Target, a bacterial endonuclease: MSWFVYILECRNQSLYTGMTNDLEKRVNLHRNGKAAAYTRSFGVTGLVYSEACATKSKALKREAQIKK

Starting nanobody: QVQLQESGGGLVQAGGSLRLSCAASGSLSNVLAYGWYRQAPGKEREFVATIASSGSTNYADSVKGRFTISRDNAKNTVYLQMNSLKPEDTAVYYCAVFLLRDDDGYHLERYWGQGTQVTVSS

Predicted complex (target, then binder):
């Protein structure tokens, strides 16, 4: 099972970083305002980056590095 | 430290094509992706396309099938091929680079070029 770290562009020109084991499903939830308050409030304009990680632990570490 | 220089903009009739270029220089370590954004007058800047260091690409829905992002690894240059242009594609187009800096702890930075005007007449 692959894990992904991803970055979304929001309508207020901000970036949202997250992680998931099902990238397409999670991005669709964000687009529909059903994933996080931040992306619901500002709206998602696109998926601008993603990378695969072999484990959940590696994805969590990578997400934390990008979010800072 | 990071410089991005766009070129290739201009005036084109609807249905036409343009190819934008972006030359990147300076402190380019830990590049996650290059991208193109655009801003029409009176509107907020919007995402157009990205190409990750892995070669993976992502596009805004409004440009899928018409625009192609690519890069030349040897020249640190990113391209945007724009086909089937529409008047609503009229905007200033900006090159961007996403860097993961580790000079004060990890953090994501996004750098911008100066922009190049694309005008699509009906």
């Amino acid at each position: 099972m692959s894990w992904f770290v991803y970055i979304l562009e929001c309508r207020n020109q901000s970036l949202y970083t997250g992680m998931t084991n099902d990238l397409e499903k999670r991005v669709n939830l964000h687009r529909n305002g059903k994933a996080a308050a931040y992306t619901r409030s500002f709206g998602v304009t696109g998926l601008v980056y993603s990378e695969a990680c072999a484990t959940k632990s590696k994805a969590l570490k990578r997400e934390a590095q990008i979010k800072k | 430290q990071v410089q991005l220089q766009e070129s290739g903009g201009g005036l084109v009739q609807a249905g036409g094509s343009l190819r934008l270029s972006c030359a990147a220089s300076g402190s380019l370590s830990n590049v996650l992706a290059y991208g193109w954004y655009r801003q029409a007058p009176g509107k907020e800047r919007e995402f157009v396309a990205t190409i990750a260091s892995s070669g993976s690409t992502n596009y805004a829905d409004s440009v899928k099938g018409r625009f192609t992002i690519s890069r030349d690894n040897a020249k640190n240059t990113v391209y945007l091929q724009m086909n089937s242009l529409k008047p609503e594609d009229t905007a200033v187009y900006y090159c961007a680079v996403f860097l993961l800096r580790d000079d004060d702890g990890y953090h994501l930075e996004r750098y911008w070029g100066q922009g190049t005007q694309v005008t699509v007449s009906s």

The site combines the target's strand residues E9, Q13, L15 and G46 to S50 with the helical residues Q65 and I66. Numbering runs sequentially along each chain, without an antibody scheme. All structures and outcomes here are predictions, with no affinity measurements behind them. Each mutant is compared with the reference, the best design so far.

Mutant 1 combines T50L, L100P and L108K. In CDR2, T50 packs against target V48 and hydrogen-bonds to its backbone; in CDR3, L100 touches target Q65 and I66, and L108 touches I66. Predicted binding is much weaker. No reliable pose emerges, and the loss of a hydroxyl or of either leucine could be responsible.

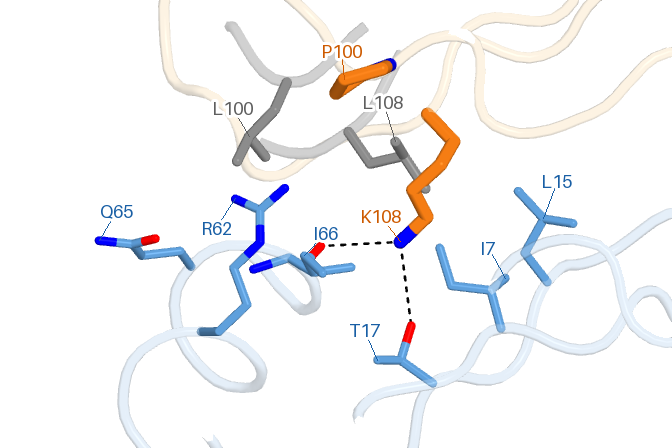
L108K and L100P near target Q65 and I66, with old side chains gray, new ones orange and target residues blue. Throughout, dashed lines are the polar contacts of just the one model drawn; only those that persist from model to model count as bonds in the text.

Mutant 2 carries N58Y, F98T and L100W. N58 in CDR2 rests on target L47, F98 in CDR3 on L15 and V48, and L100 on Q65 and I66. It scores far below the reference. Its placement is uncertain, so contacts cannot separate the three changes.

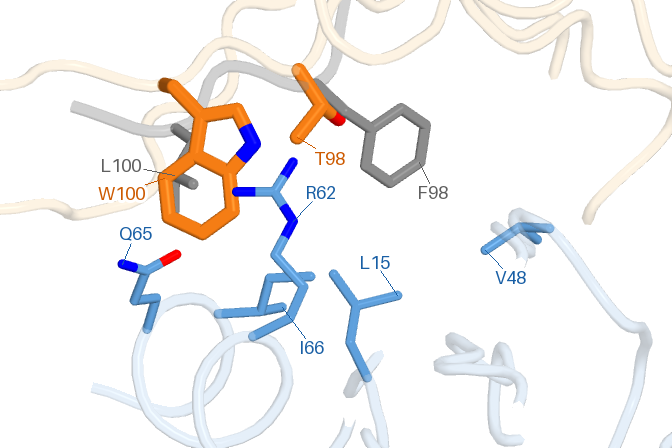
L100W and F98T overlaid on the reference pose, near target L15, V48, Q65 and I66.

Mutant 3 has only T50M, replacing the threonine that bonds to the backbone of target V48. This is expected to reduce affinity sharply. The model finds no dependable pose. Methionine is longer and has no hydroxyl, so the position probably needs threonine's hydrogen bond, its compactness, or both.

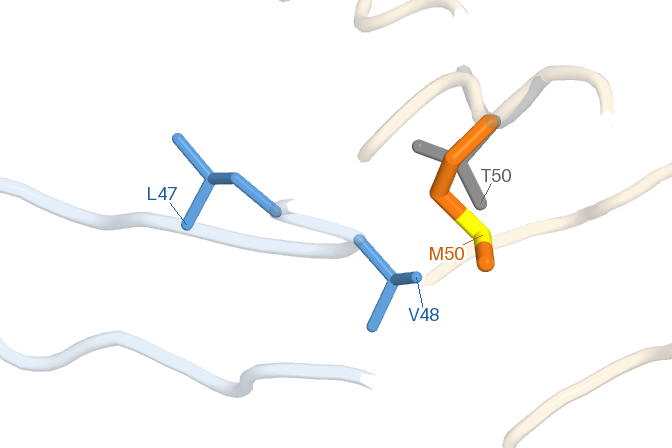
T50M overlaid on the reference pose, beside target L47 and V48.

Mutant 4 makes L32V, T50I and Y106Q. L32 in CDR1 contacts target Y49 and I66, T50 holds V48, and Y106 in CDR3 lies against Q65. It is predicted to bind far more weakly. The pose is unresolved. Isoleucine keeps threonine's branching without its hydroxyl, which fits a need for the hydrogen bond, though the other changes may contribute.

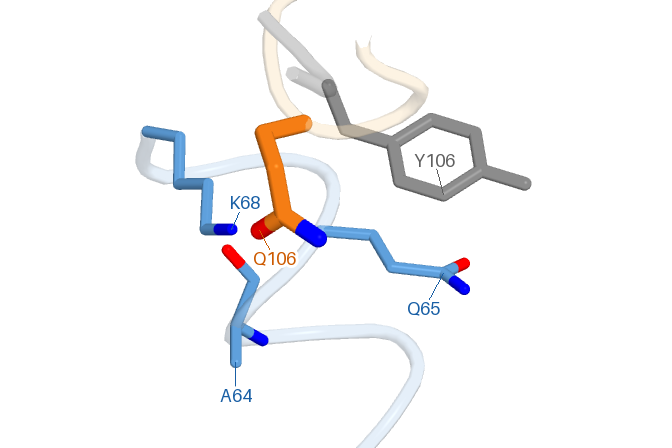
Y106Q overlaid on the reference pose, near target A64, Q65 and K68.

Mutant 5 brings together L32S, N58R and F98L, at residues touching target Y49 and I66, L47, and L15 and V48, respectively. The set is predicted to weaken binding greatly. No trustworthy complex forms; serine offers little nonpolar surface, but its share of the loss is unknown.

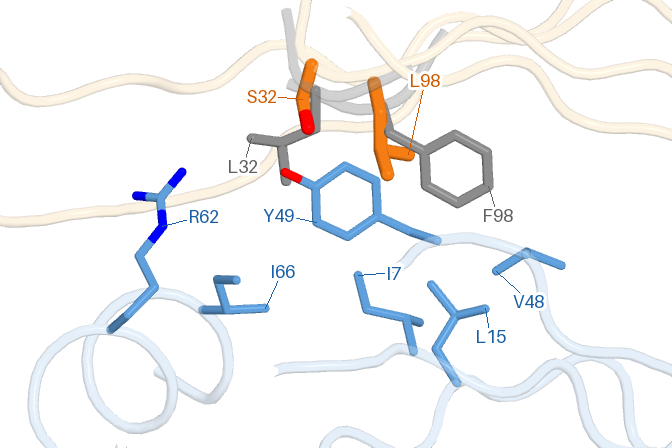
F98L and L32S overlaid on the reference pose, near target L15, V48, Y49 and I66.

In mutant 6, L32I, L100F and Y106N alter residues that together cover target Y49, Q65 and I66. The score falls far below the reference. There is no firm pose to inspect. Positions 32 and 100 stay hydrophobic, so either shape matters there or losing the tyrosine is costly.

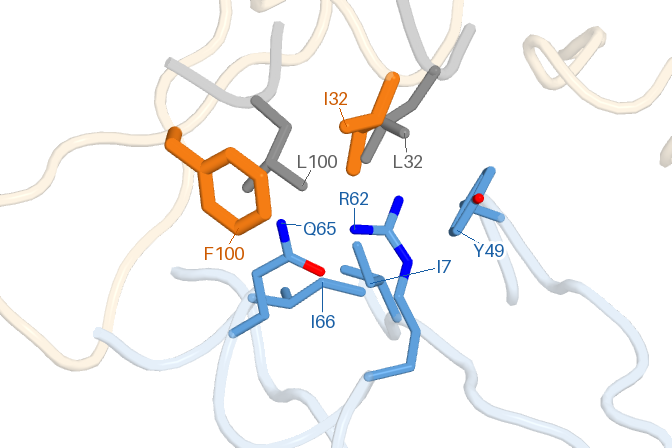
L100F and L32I near target Y49, R62, Q65 and I66.

Mutant 7 is N58Y alone, where asparagine touches only target L47. The change is expected to enhance affinity, and this becomes the reference. Y58 lies along target L47, V48 and Y49 and hydrogen-bonds to both the backbone and side chain of S50. Framework R45 also gains a backbone hydrogen bond to target Q13. A broad ring with a polar tip seems well matched to this strand, and mutant 2's loss probably involves its other changes.

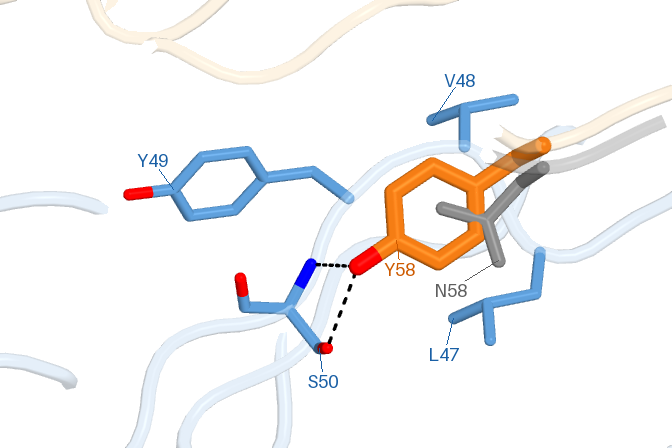
N58Y beside target L47, V48, Y49 and S50.

Mutant 8 adds A33L, F98L and Y106G. A33 in CDR1 grazes target Y49, F98 covers L15 and V48, and Y106 meets Q65. It is predicted to bind more tightly, and all three changes carry forward. L33 now packs against target V48 and Y49, while L98 keeps only L15. G106 just skims Q65 and K68, and binder L32 loses I66. The larger residue at 33 may take over V48 from position 98, although no change is tested alone.

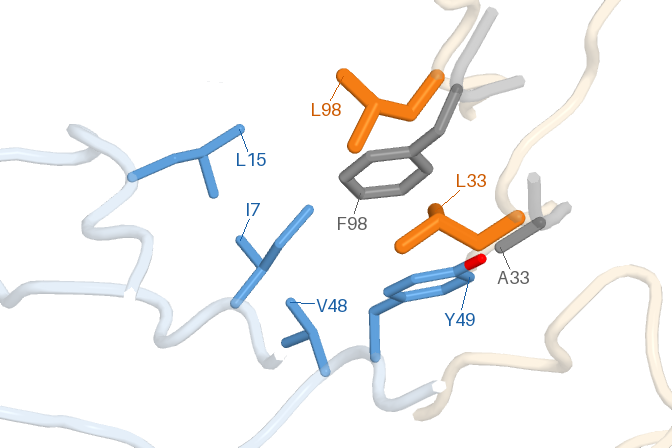
F98L and A33L near target L15, V48 and Y49.

Mutant 9 contains N30G in CDR1 with L99I and D104G in CDR3. N30 and L99 have no stable partner, and D104 only brushes target K68. Predicted affinity is about unchanged, so the reference stays. None of the new residues holds a contact, consistent with positions outside the core interface.

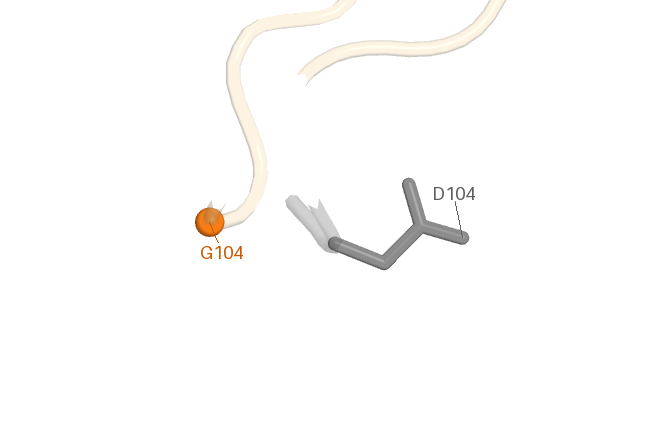
D104G, with no target residue close enough to draw.

Mutant 10 is H107R, at a CDR3 histidine in faint contact with target Q65 and K68. It scores about level with the reference and is not kept. R107 finds no lasting partner, suggesting that the histidine's contacts count for little.

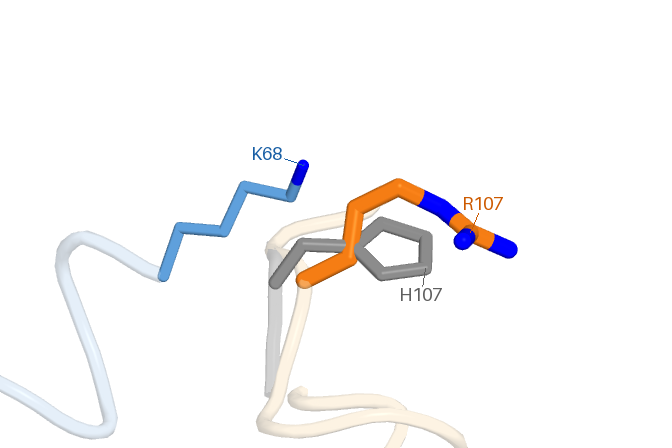
H107R near target K68.

Mutant 11 introduces Y58E, L98G and G105L. Y58 spans target L47 to S50, L98 sits on L15, and G105 skirts Q65 and K68. Affinity is expected to drop steeply. E58 retains L47 and V48 but loses Y49 and the bonds to S50, G98 has no regular contact, and L105 merely grazes K68. Binder L33 also leaves V48. These losses presumably outweigh the packing gained by L32 on target I66 and H107 on K68.

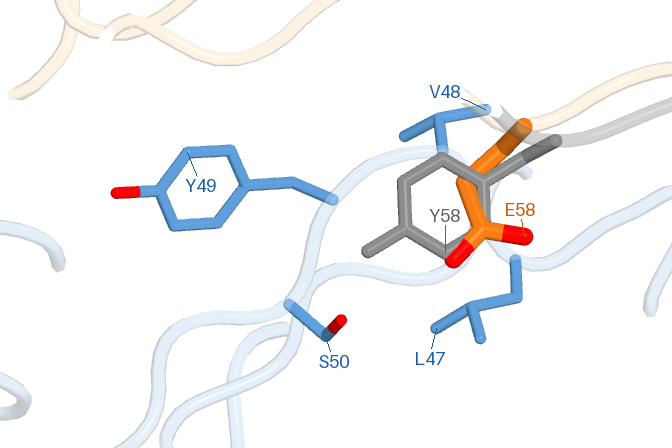
Y58E beside target L47, V48, Y49 and S50.

Mutant 12 applies T50D, D102P and G106L. T50 bonds to target V48, while D102 and G106 lie loosely near Q65, with G106 also near K68. This is predicted to weaken binding severely. The pose cannot be assigned with confidence. A charge may be unwelcome beside V48, and proline could distort CDR3.

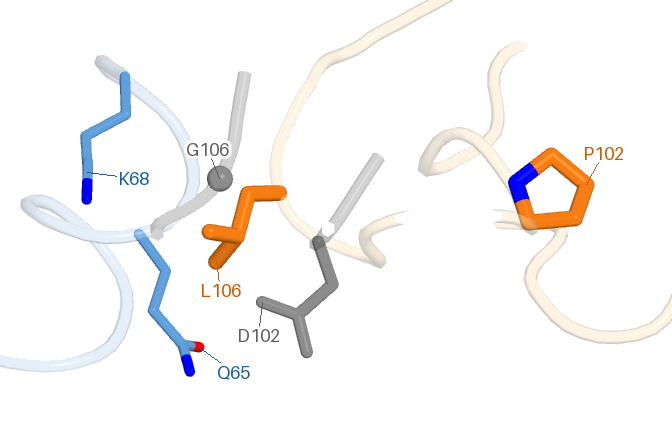
G106L and D102P near target Q65 and K68.

Mutant 13 has L98T, G106N and L108E. The leucines contact target L15 and I66, respectively, and G106 lightly touches Q65 and K68. It scores well below the reference, by a large margin. T98 hardly reaches L15, yet N106 packs on Q65, E108 keeps I66 and adds a backbone-to-backbone hydrogen bond to it, and further contacts appear elsewhere. Contacts alone explain the result poorly; placing polar groups against hydrophobic L15 and I66 may be the cost.

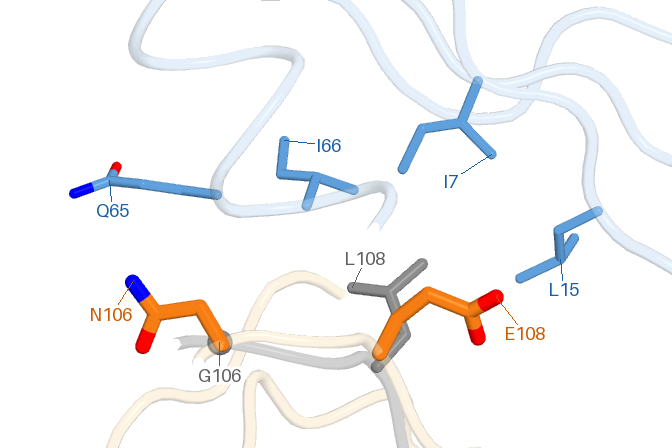
L108E and G106N near target L15, Q65 and I66.

Mutant 14 combines L32I, D102T and G105T. L32 rests on target Y49, and the two CDR3 residues brush Q65, with G105 also near K68. The mutant is predicted to bind more weakly. I32 keeps Y49 and both threonines remain peripheral, but binder L33 loses Y49. Isoleucine's branching may disturb its neighbour, though it is not isolated here.

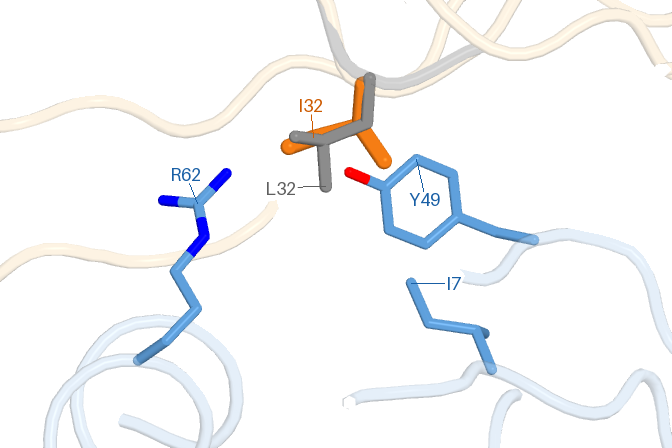
L32I near target I7, Y49 and R62.

Mutant 15 carries L99I, G106Y and H107R. L99 has no persistent contact, and G106 and H107 only skim target Q65 and K68. The combination is predicted to strengthen binding and becomes the reference. The restored Y106 packs against Q65 and hydrogen-bonds to it, and binder L32 regains target I66. I99 and R107 hold no contacts and appeared in earlier neutral mutants, making tyrosine the likeliest contributor. Mutant 8 may therefore have gained despite its glycine.

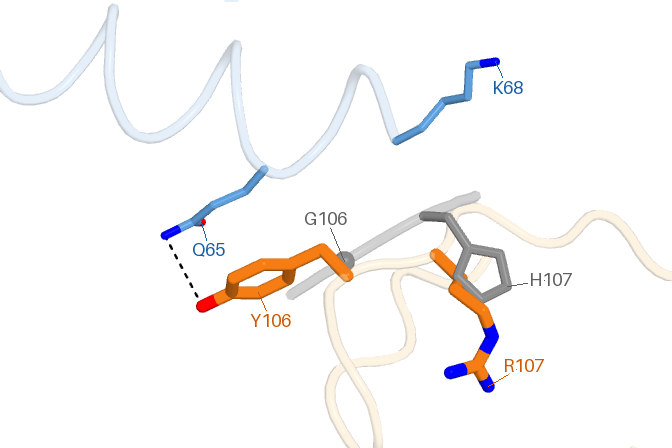
G106Y and H107R near target Q65 and K68.

Mutant 16 makes Y58D, L98P and Y106R, replacing residues that contact target L47 to S50, L15 and Q65, respectively. A large reduction in affinity is expected, and the reference stays. The pose shifts: D58 forms a salt bridge with target R31 and bonds to the L47 backbone, P98 moves onto V48 and Y49, and R106 lies along Q65, I66 and K68. Binder L32 loses Y49 and I66, and framework Y37 loses its hydrogen bond to target E9. The new contacts apparently cannot replace the earlier fit.

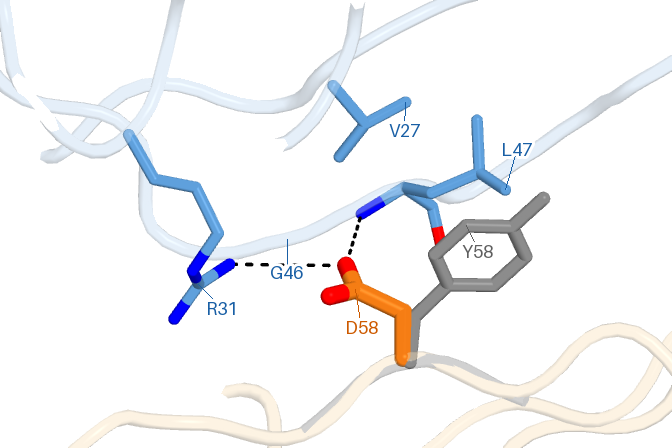
Y58D near target R31, G46 and L47, with the old binder overlaid on the new pose.

The best design is mutant 15, which differs from the start by A33L, N58Y, F98L, L99I and H107R. It is predicted to bind much more tightly than the start, with a moderately confident interface.

Its sequence: QVQLQESGGGLVQAGGSLRLSCAASGSLSNVLLYGWYRQAPGKEREFVATIASSGSTYYADSVKGRFTISRDNAKNTVYLQMNSLKPEDTAVYYCAVLILRDDDGYRLERYWGQGTQVTVSS

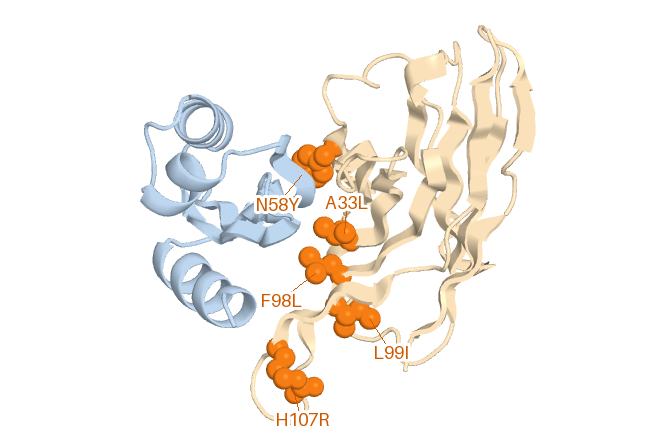
The final complex, with the target pale blue, the binder pale orange and side chains that differ from the start as orange spheres.

The predictions favor a binder that covers target L47 to S50 with nonpolar packing and well-placed hydroxyls: T50 bonding to the V48 backbone and Y58 reaching S50. These two positions have direct support from single changes. The best design also places leucines at 32 and 33 against target Y49, at 98 against L15, and at 100 and 108 against I66, with Y106 bonding to Q65. Binder Y37, F47 and R110 surround target E9, with R110 supplying a salt bridge, but none of them is varied.

The predictions argue against replacing T50. With less certainty, since these changes come in groups, they also disfavor charged residues at 58 or 108, threonine, glycine or proline at 98, and substitutions for L32 or L100. Positions 30, 99, 104 and 107 appear more tolerant.